Optimizing a nanobody against a metal-binding protein from Photobacterium, one variant at a time

The target here is a metal-binding protein from Photobacterium, and the sequence shown may be just one domain of it. The binder is a nanobody, numbered straight along its chain rather than by an antibody scheme. The structures are computed models, and the verdicts on binding come from predictions made on those models, not from measured affinities.

Target: MNTFHAHDILNLLIESDTPYTLATLKTEVVDKFGADATFYTCKLKDLSIEQLLQFFVEKNKVTINDDIVTANIANMCHH

Starting nanobody: QVKLQESGGGLVQPGGSLRLSCASSVPLSSFVIMGWYRQAPGKQRELVAGILGRTDPFYADSVKGRFTISRDDAKNTVFLQMNSLTTEDTAVYYCNAIRQSGGLTERYWGQGTQVTVSS

In the starting model, the nanobody sits on a surface built from target helices, a short strand and nearby loops. In its first binding loop, I33 packs on target Q54 and V57. In the second loop, L52 packs on target L22, E50, L53 and I64, F58 rests on E50 and Q54, and D56 forms a salt bridge with K26. In the third loop, the side chain of Q100 hydrogen-bonds to the target backbone at V62 and I64, T105 does the same at V57 and also bonds to N60, the backbone of G103 bonds to N60, and R107 pairs with E58. From the framework, Y37 hydrogen-bonds to Q54 and E58. Each variant below is compared with the best design so far, which I call the baseline.

The first variant carries P57Y and T105S. Binder P57, in the second loop, has no steady target contact, while T105 makes the hydrogen bonds to V57 and N60 just described. The pair is a better predicted binder than the start, so both substitutions go into the baseline. Y57 still touches nothing steadily. S105 keeps both hydrogen bonds and also packs on target E58, and the backbone of binder R54 now bonds to D67. Serine retains the hydroxyl that threonine was using, which probably explains why the bonds survive, but the contacts don't show clearly where the gain comes from.

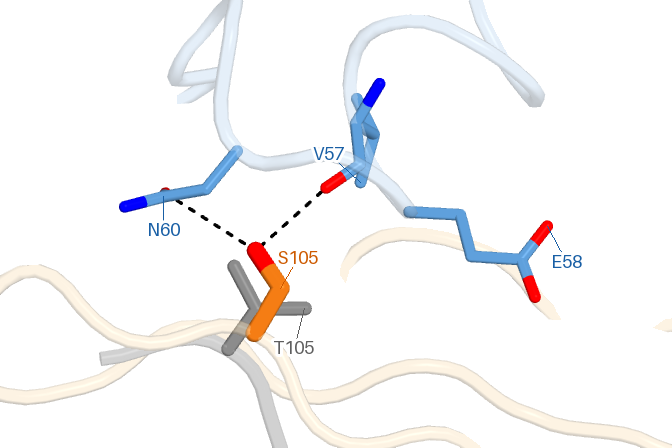
Close-up of T105S, with the old side chain in gray, the new one in orange and target residues V57, E58 and N60 in blue. In every panel, a dashed line is a polar contact in that particular model; the discussion ignores those that don't recur across predictions.

Next come L52W and L104T. In the baseline, binder L52 packs on target L22, L53 and I64, and L104 only grazes N60. The calculation sees no real difference, and the baseline stays as it is. W52 keeps all three of its neighbors and adds V57, while T104 is as marginal as before. Nearby, though, binder D56 loses its salt bridge with K26 and ends up close to D67, which is also negative. A plausible reading is that the tryptophan's extra contact is offset by that lost charge pairing.

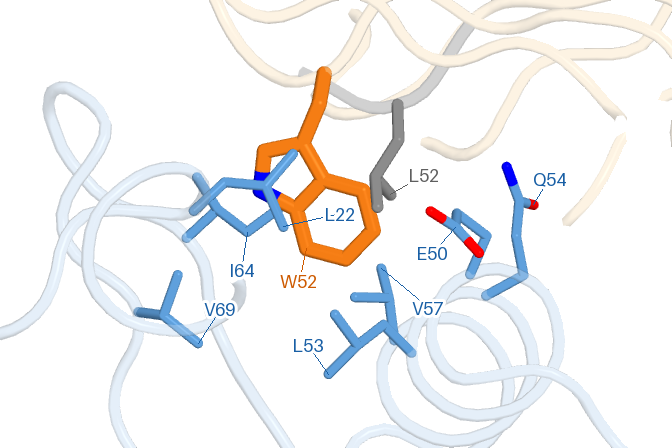
Close-up of L52W, with target residues L22, E50, L53, Q54, V57, I64 and V69 drawn.

The next variant has M34L and R107Q. Binder M34 makes no steady contact with the target, and R107 packs on E58 and forms a salt bridge with it. This one is predicted to bind about as well as the baseline, which is left unchanged. L34 is as uninvolved as M34 was. Q107 gives up the salt bridge but still packs on E58 and hydrogen-bonds to it, so a neutral polar side chain seems able to stand in for the charged one.

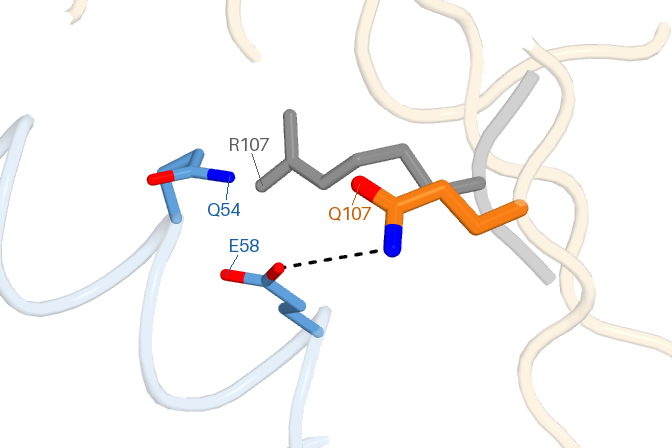
Close-up of R107Q, with target residues Q54 and E58 drawn.

F58Y and I98L are tried together. Binder F58 packs on target E50, and I98, in the third loop, packs on V57 and E58. The combination is disfavored by the calculation, so neither substitution is kept. Y58 shifts its contacts to Q54, with a new hydrogen bond, and no longer packs on E50. L98 holds E58 but loses V57. Binder Y37 also loses its hydrogen bond to Q54, so the new tyrosine's polar contact may simply come at the expense of an existing one.

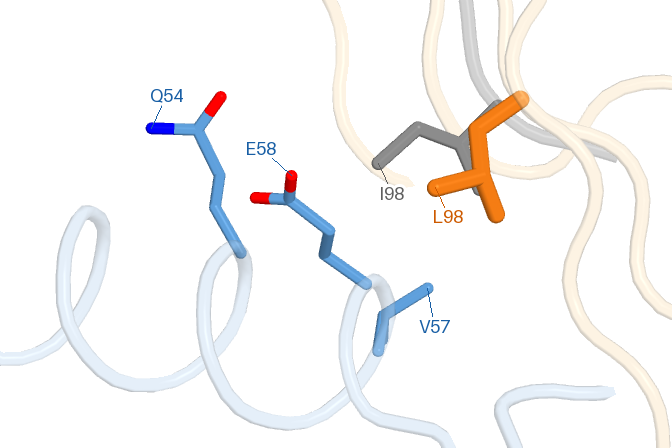
Close-up of I98L, with target residues Q54, V57 and E58 drawn.

L52I and R107F make up the next variant. Binder L52 packs on target L22, L53 and I64, and R107 has its salt bridge with E58. This pair is a poorer predicted binder, and the baseline stands. I52 keeps L22 and picks up E50 but loses L53 and I64. F107 still packs on E58, yet binder I98 and S105 both lose their contacts with that residue. One likely factor is that phenylalanine can neither pair with the charge on E58 nor hydrogen-bond to it.

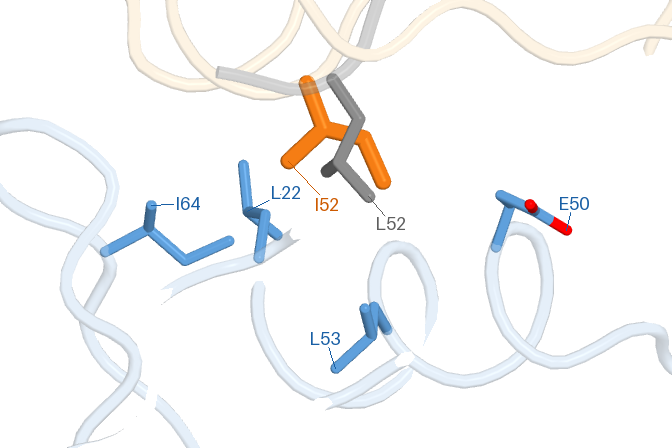
Close-up of L52I, with target residues L22, E50, L53 and I64 drawn.

V32K and I33H change two neighbors in the first loop. Binder V32 packs on target V57 and I64, and I33 packs on Q54 and V57. The variant is expected to be a much weaker binder, and the baseline doesn't change. The model can't place the nanobody reliably, so there are no new contacts to read. Putting lysine's positive charge against the greasy V57 and I64 is a likely part of the problem, though the two substitutions can't be separated.

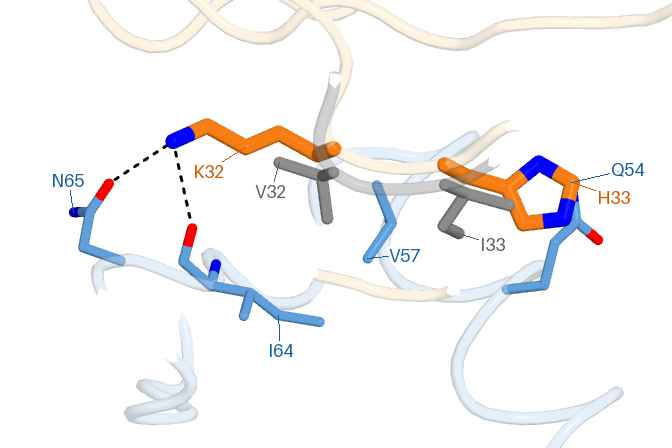
Close-up of V32K and I33H, with target residues Q54, V57, I64 and N65 drawn.

I33Y is paired with F58L. Binder I33 packs on target Q54 and V57, and F58 packs on E50. The calculation predicts far weaker binding, so the baseline is retained. Y33 holds on to Q54 but loses V57, while L58 still packs on E50. Contacts disappear elsewhere too: binder L47 with Q51, L52 with L22, and S105 with E58. Tyrosine is considerably bulkier than isoleucine and may push the surrounding residues out of place.

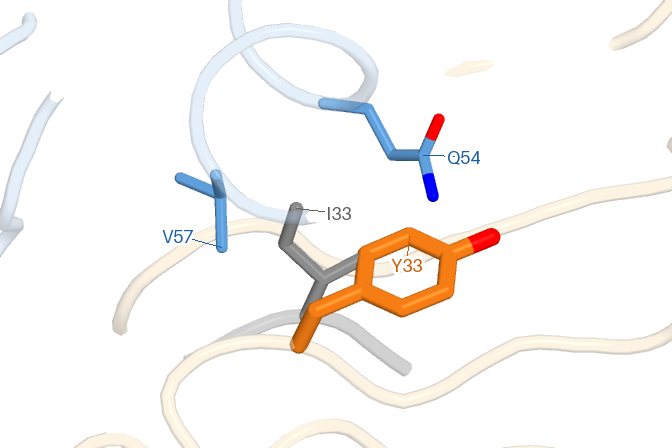
Close-up of I33Y, with target residues Q54 and V57 drawn.

T55S and R107Q come next. Binder T55, in the second loop, just grazes target D67, and R107 has its salt bridge with E58. The prediction is essentially level with the baseline, which carries on unchanged. S55 makes no steady contact. Q107 again packs on E58 and hydrogen-bonds to it, although binder S105 loses its own packing there. With so little at stake at position 55, an even result is unsurprising.

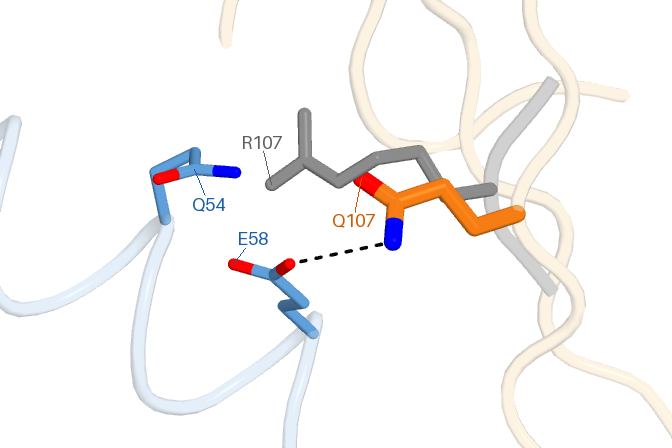
Close-up of R107Q, with target residues Q54 and E58 drawn.

R54N and Q100Y follow. Binder R54 forms a salt bridge with target D66, and its backbone bonds to D67. Q100 packs on V57 and T63 and hydrogen-bonds to the backbone of V62 and I64. The variant is predicted to bind more weakly, and the baseline stays put. N54 has no steady contact at all. Y100 keeps its packing and the bond at I64 but loses the one at V62. Asparagine carries no charge to pair with D66, which may account for some of the loss.

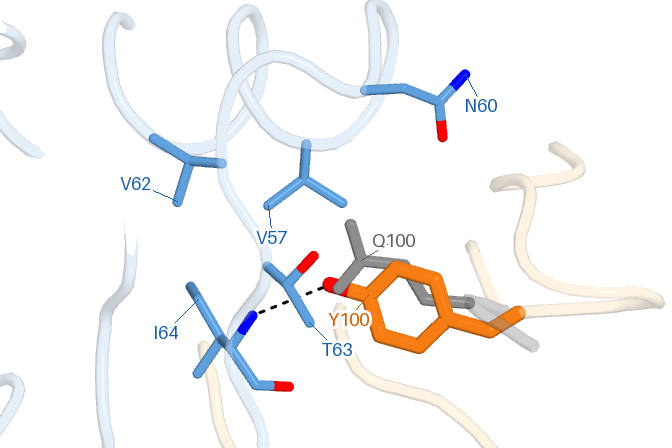
Close-up of Q100Y, with target residues V57, N60, V62, T63 and I64 drawn.

The next variant has I33F and S105R. Binder I33 packs on target Q54 and V57. S105 hydrogen-bonds to N60 and to the backbone of V57, and packs on E58. Together, the two substitutions are predicted to destabilize the complex severely, so neither is adopted. No trustworthy placement comes out of the model, so the new contacts are unknown. Both new side chains are larger than the old ones, arginine by a wide margin, and crowding is a reasonable suspicion.

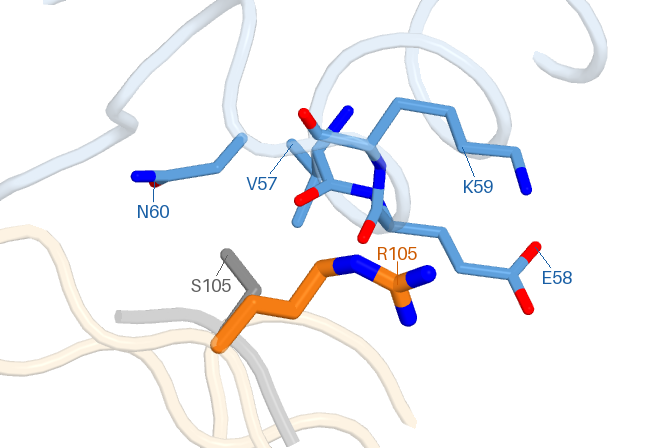
Close-up of S105R, with the variant laid onto the earlier design's pose and target residues V57, E58, K59 and N60 drawn.

D56K is combined with Q100L. Binder D56 forms a salt bridge with target K26 but also lies near E50, which is negative like itself. Q100 packs on V57 and T63 and hydrogen-bonds to the backbone of V62 and I64. This is a far poorer predicted binder, and the baseline holds. Again the model settles on no dependable arrangement. Leucine's side chain can't make the hydrogen bonds that glutamine makes, a probable contributor, though D56K may matter just as much.

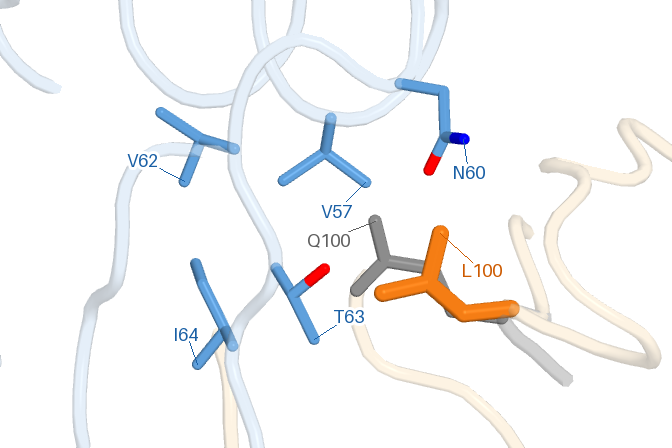
Close-up of Q100L, with the variant laid onto the earlier design's pose and target residues V57, N60, V62, T63 and I64 drawn.

L52S and N96V are next. Binder L52 packs on target L22, L53 and I64, while N96, in the third loop, makes only marginal contact with Q54. The calculation strongly disfavors the pair, and the baseline is kept. The predicted complex is too uncertain to give contacts. Serine is small and polar, so it would be expected to fill the greasy site around L22, L53 and I64 poorly.

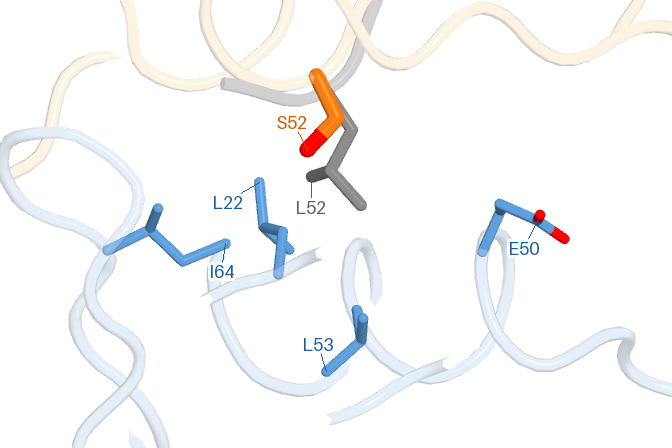
Close-up of L52S, with the variant laid onto the earlier design's pose and target residues L22, E50, L53 and I64 drawn.

V32L and G103Q are made together. Binder V32 packs on target V57 and I64, and the backbone of G103 hydrogen-bonds to N60. The result is a weaker predicted binder, so the baseline remains. L32 packs on the same two residues as V32. Q103 reaches N72, packing on it and hydrogen-bonding to it, but the backbone bond from position 103 to N60 is gone, and so is the one from binder R54 to D67. Glycine has no side chain, so glutamine's added bulk may be what shifts the loop.

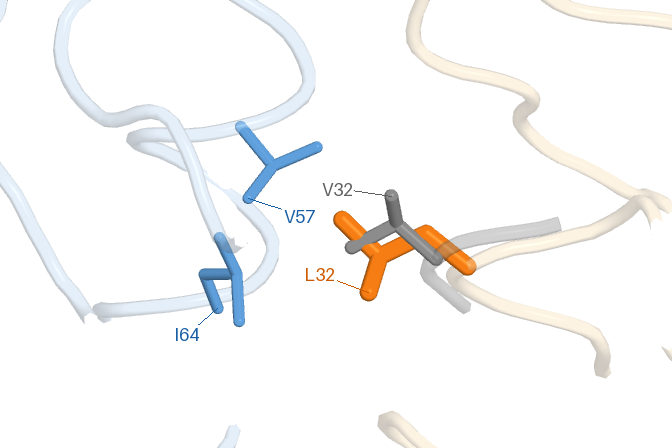
Close-up of V32L, with target residues V57 and I64 drawn.

F58L returns, now with S105L. Binder F58 packs on target E50, and S105 has its hydrogen bonds to V57 and N60 plus packing on E58. This variant is disfavored by the calculation, and the baseline is unaltered. L58 packs on both E50 and Q54, so that position hasn't lost touch with the target. L105 packs on E58 and N60 but makes neither hydrogen bond, as expected for a side chain with no polar group.

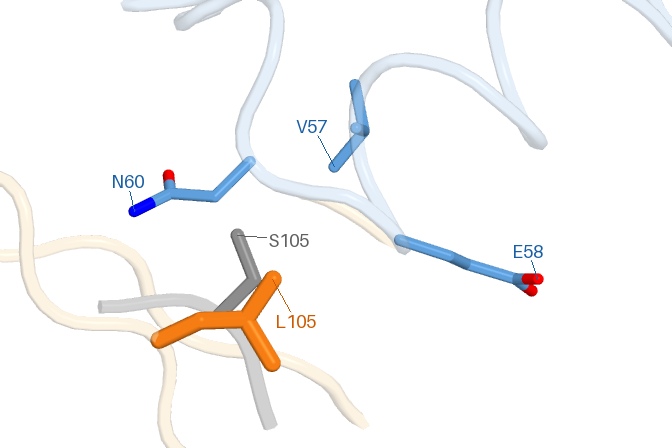
Close-up of S105L, with target residues V57, E58 and N60 drawn.

I33T and R107Q are paired next. Binder I33 packs on target Q54 and V57, and R107 packs on E58 and forms a salt bridge with it. The pair is predicted to bind more tightly, and both substitutions join the baseline. T33 packs on the same two residues as I33. Q107 now only skims E58, while binder Y37 gains a hydrogen bond to that residue and F58 packs on Q51. R107Q came out even in two earlier pairs, which points toward I33T without proving it. Threonine, smaller and more polar than isoleucine, may simply suit a site shared by Q54 and V57.

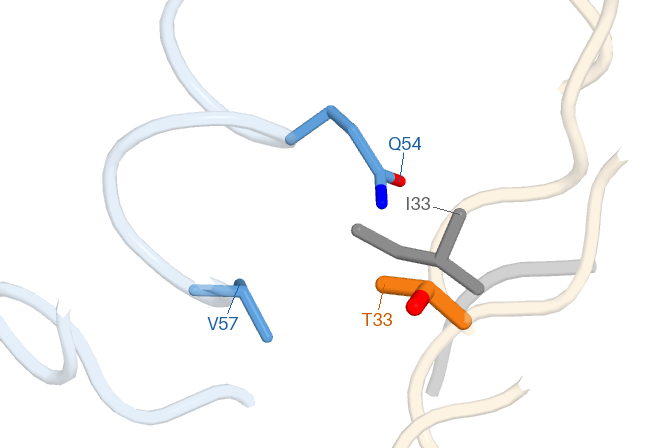
Close-up of I33T, with target residues Q54 and V57 drawn.

On that new baseline, T55S comes with D56T. Binder T55 only brushes target D67, while D56 has its salt bridge with K26 and its uncomfortable nearness to E50. The variant is favored by the calculation, and both substitutions are carried forward. S55 touches D67 as lightly as T55 did, and T56 has only faint contact with L22 and E50. The salt bridge is therefore gone without a predicted penalty, perhaps because removing the aspartate also removes its repulsion with E50.

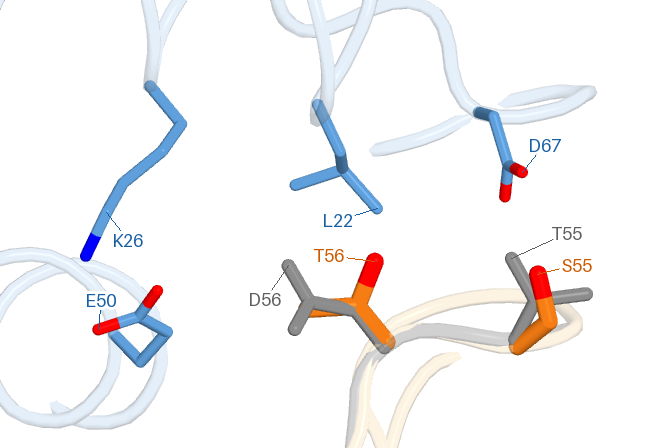
Close-up of D56T and T55S, with target residues L22, K26, E50 and D67 drawn.

T56R and L104I are then tried. Binder T56 has that faint contact with target L22 and E50, and L104 barely reaches N60. The pair is expected to be a much weaker binder, and the baseline keeps T56 and L104. The model offers no reliable pose to interpret. Arginine is far larger than threonine and positively charged, and it may not fit where the small side chain sat.

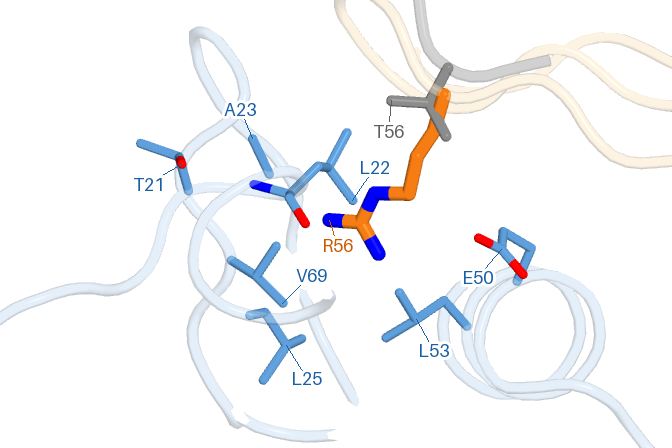
Close-up of T56R, with the variant laid onto the earlier design's pose and target residues T21, L22, A23, L25, E50, L53 and V69 drawn.

Q100N and G103S are combined. Binder Q100 hydrogen-bonds to the target backbone at V62 and I64 and packs on T63, and the backbone of G103 bonds to N60. This variant is a poorer predicted binder, and the baseline stays. S103 keeps the backbone bond to N60. N100 still packs on T63 but loses both hydrogen bonds, probably because asparagine is one carbon shorter than glutamine.

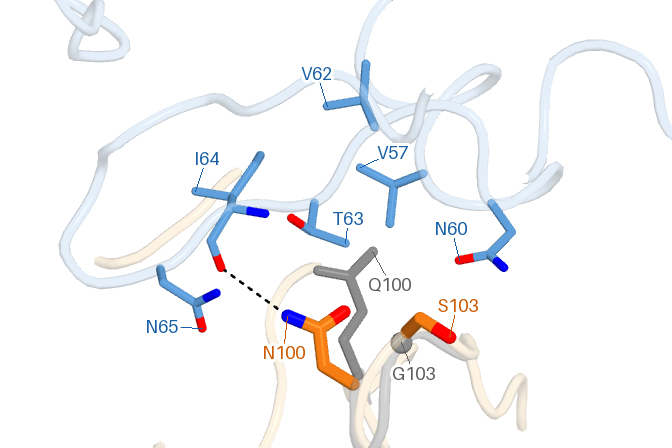
Close-up of Q100N and G103S, with target residues V57, N60, V62, T63, I64 and N65 drawn.

That was the last variant, so the best design is the baseline as it stands, with I33T, T55S, D56T, P57Y, T105S and R107Q relative to the start. It is a far better predicted binder than the starting nanobody, and its modelled interface is confident.

Final nanobody: QVKLQESGGGLVQPGGSLRLSCASSVPLSSFVTMGWYRQAPGKQRELVAGILGRSTYFYADSVKGRFTISRDDAKNTVFLQMNSLTTEDTAVYYCNAIRQSGGLSEQYWGQGTQVTVSS

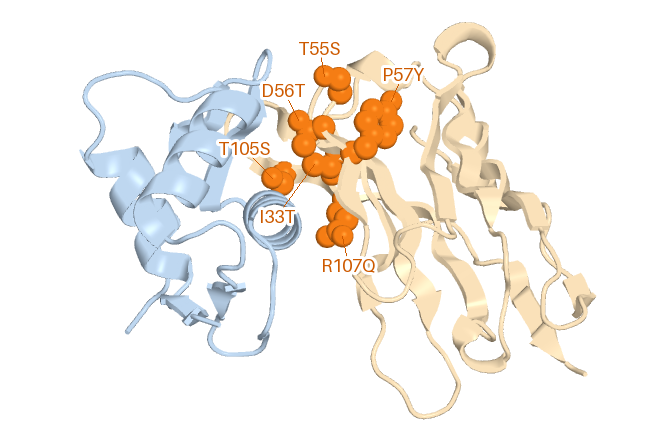
The whole final complex, with the target in pale blue, the binder in pale orange and the side chains that differ from the start as orange spheres.

So what does this target want from a binder? Every variant changed two positions, so these lessons are what the predictions favor, not isolated effects. At position 100, they favor glutamine, whose side chain bonds to the strand backbone at V62 and I64; tyrosine, leucine and asparagine all appear in losing pairs. Position 105 wants a small hydroxyl side chain for V57 and N60, with serine in the best design and leucine and arginine in poorer ones. Position 103 is best left as glycine.

Position 52 calls for a sizeable hydrophobic side chain against L22 and L53: leucine is retained, tryptophan comes out even, and the pairs with isoleucine or serine lose. Position 58 keeps phenylalanine, since the pairs with tyrosine or leucine do worse. At position 33, a compact threonine beside Q54 and V57 looks preferable to histidine, tyrosine or phenylalanine, and at position 32 valine is safer than lysine. Position 56 seems to prefer a small neutral residue to aspartate, and both pairs that put a long positive side chain there fail badly. Position 107 tolerates glutamine in place of arginine, while phenylalanine appears only in a losing pair.

In short, the predictions favor keeping the polar contacts to V57, N60, V62 and I64, filling the greasy patch near L22 and L53, and avoiding bulk or misplaced charge where the fit is close.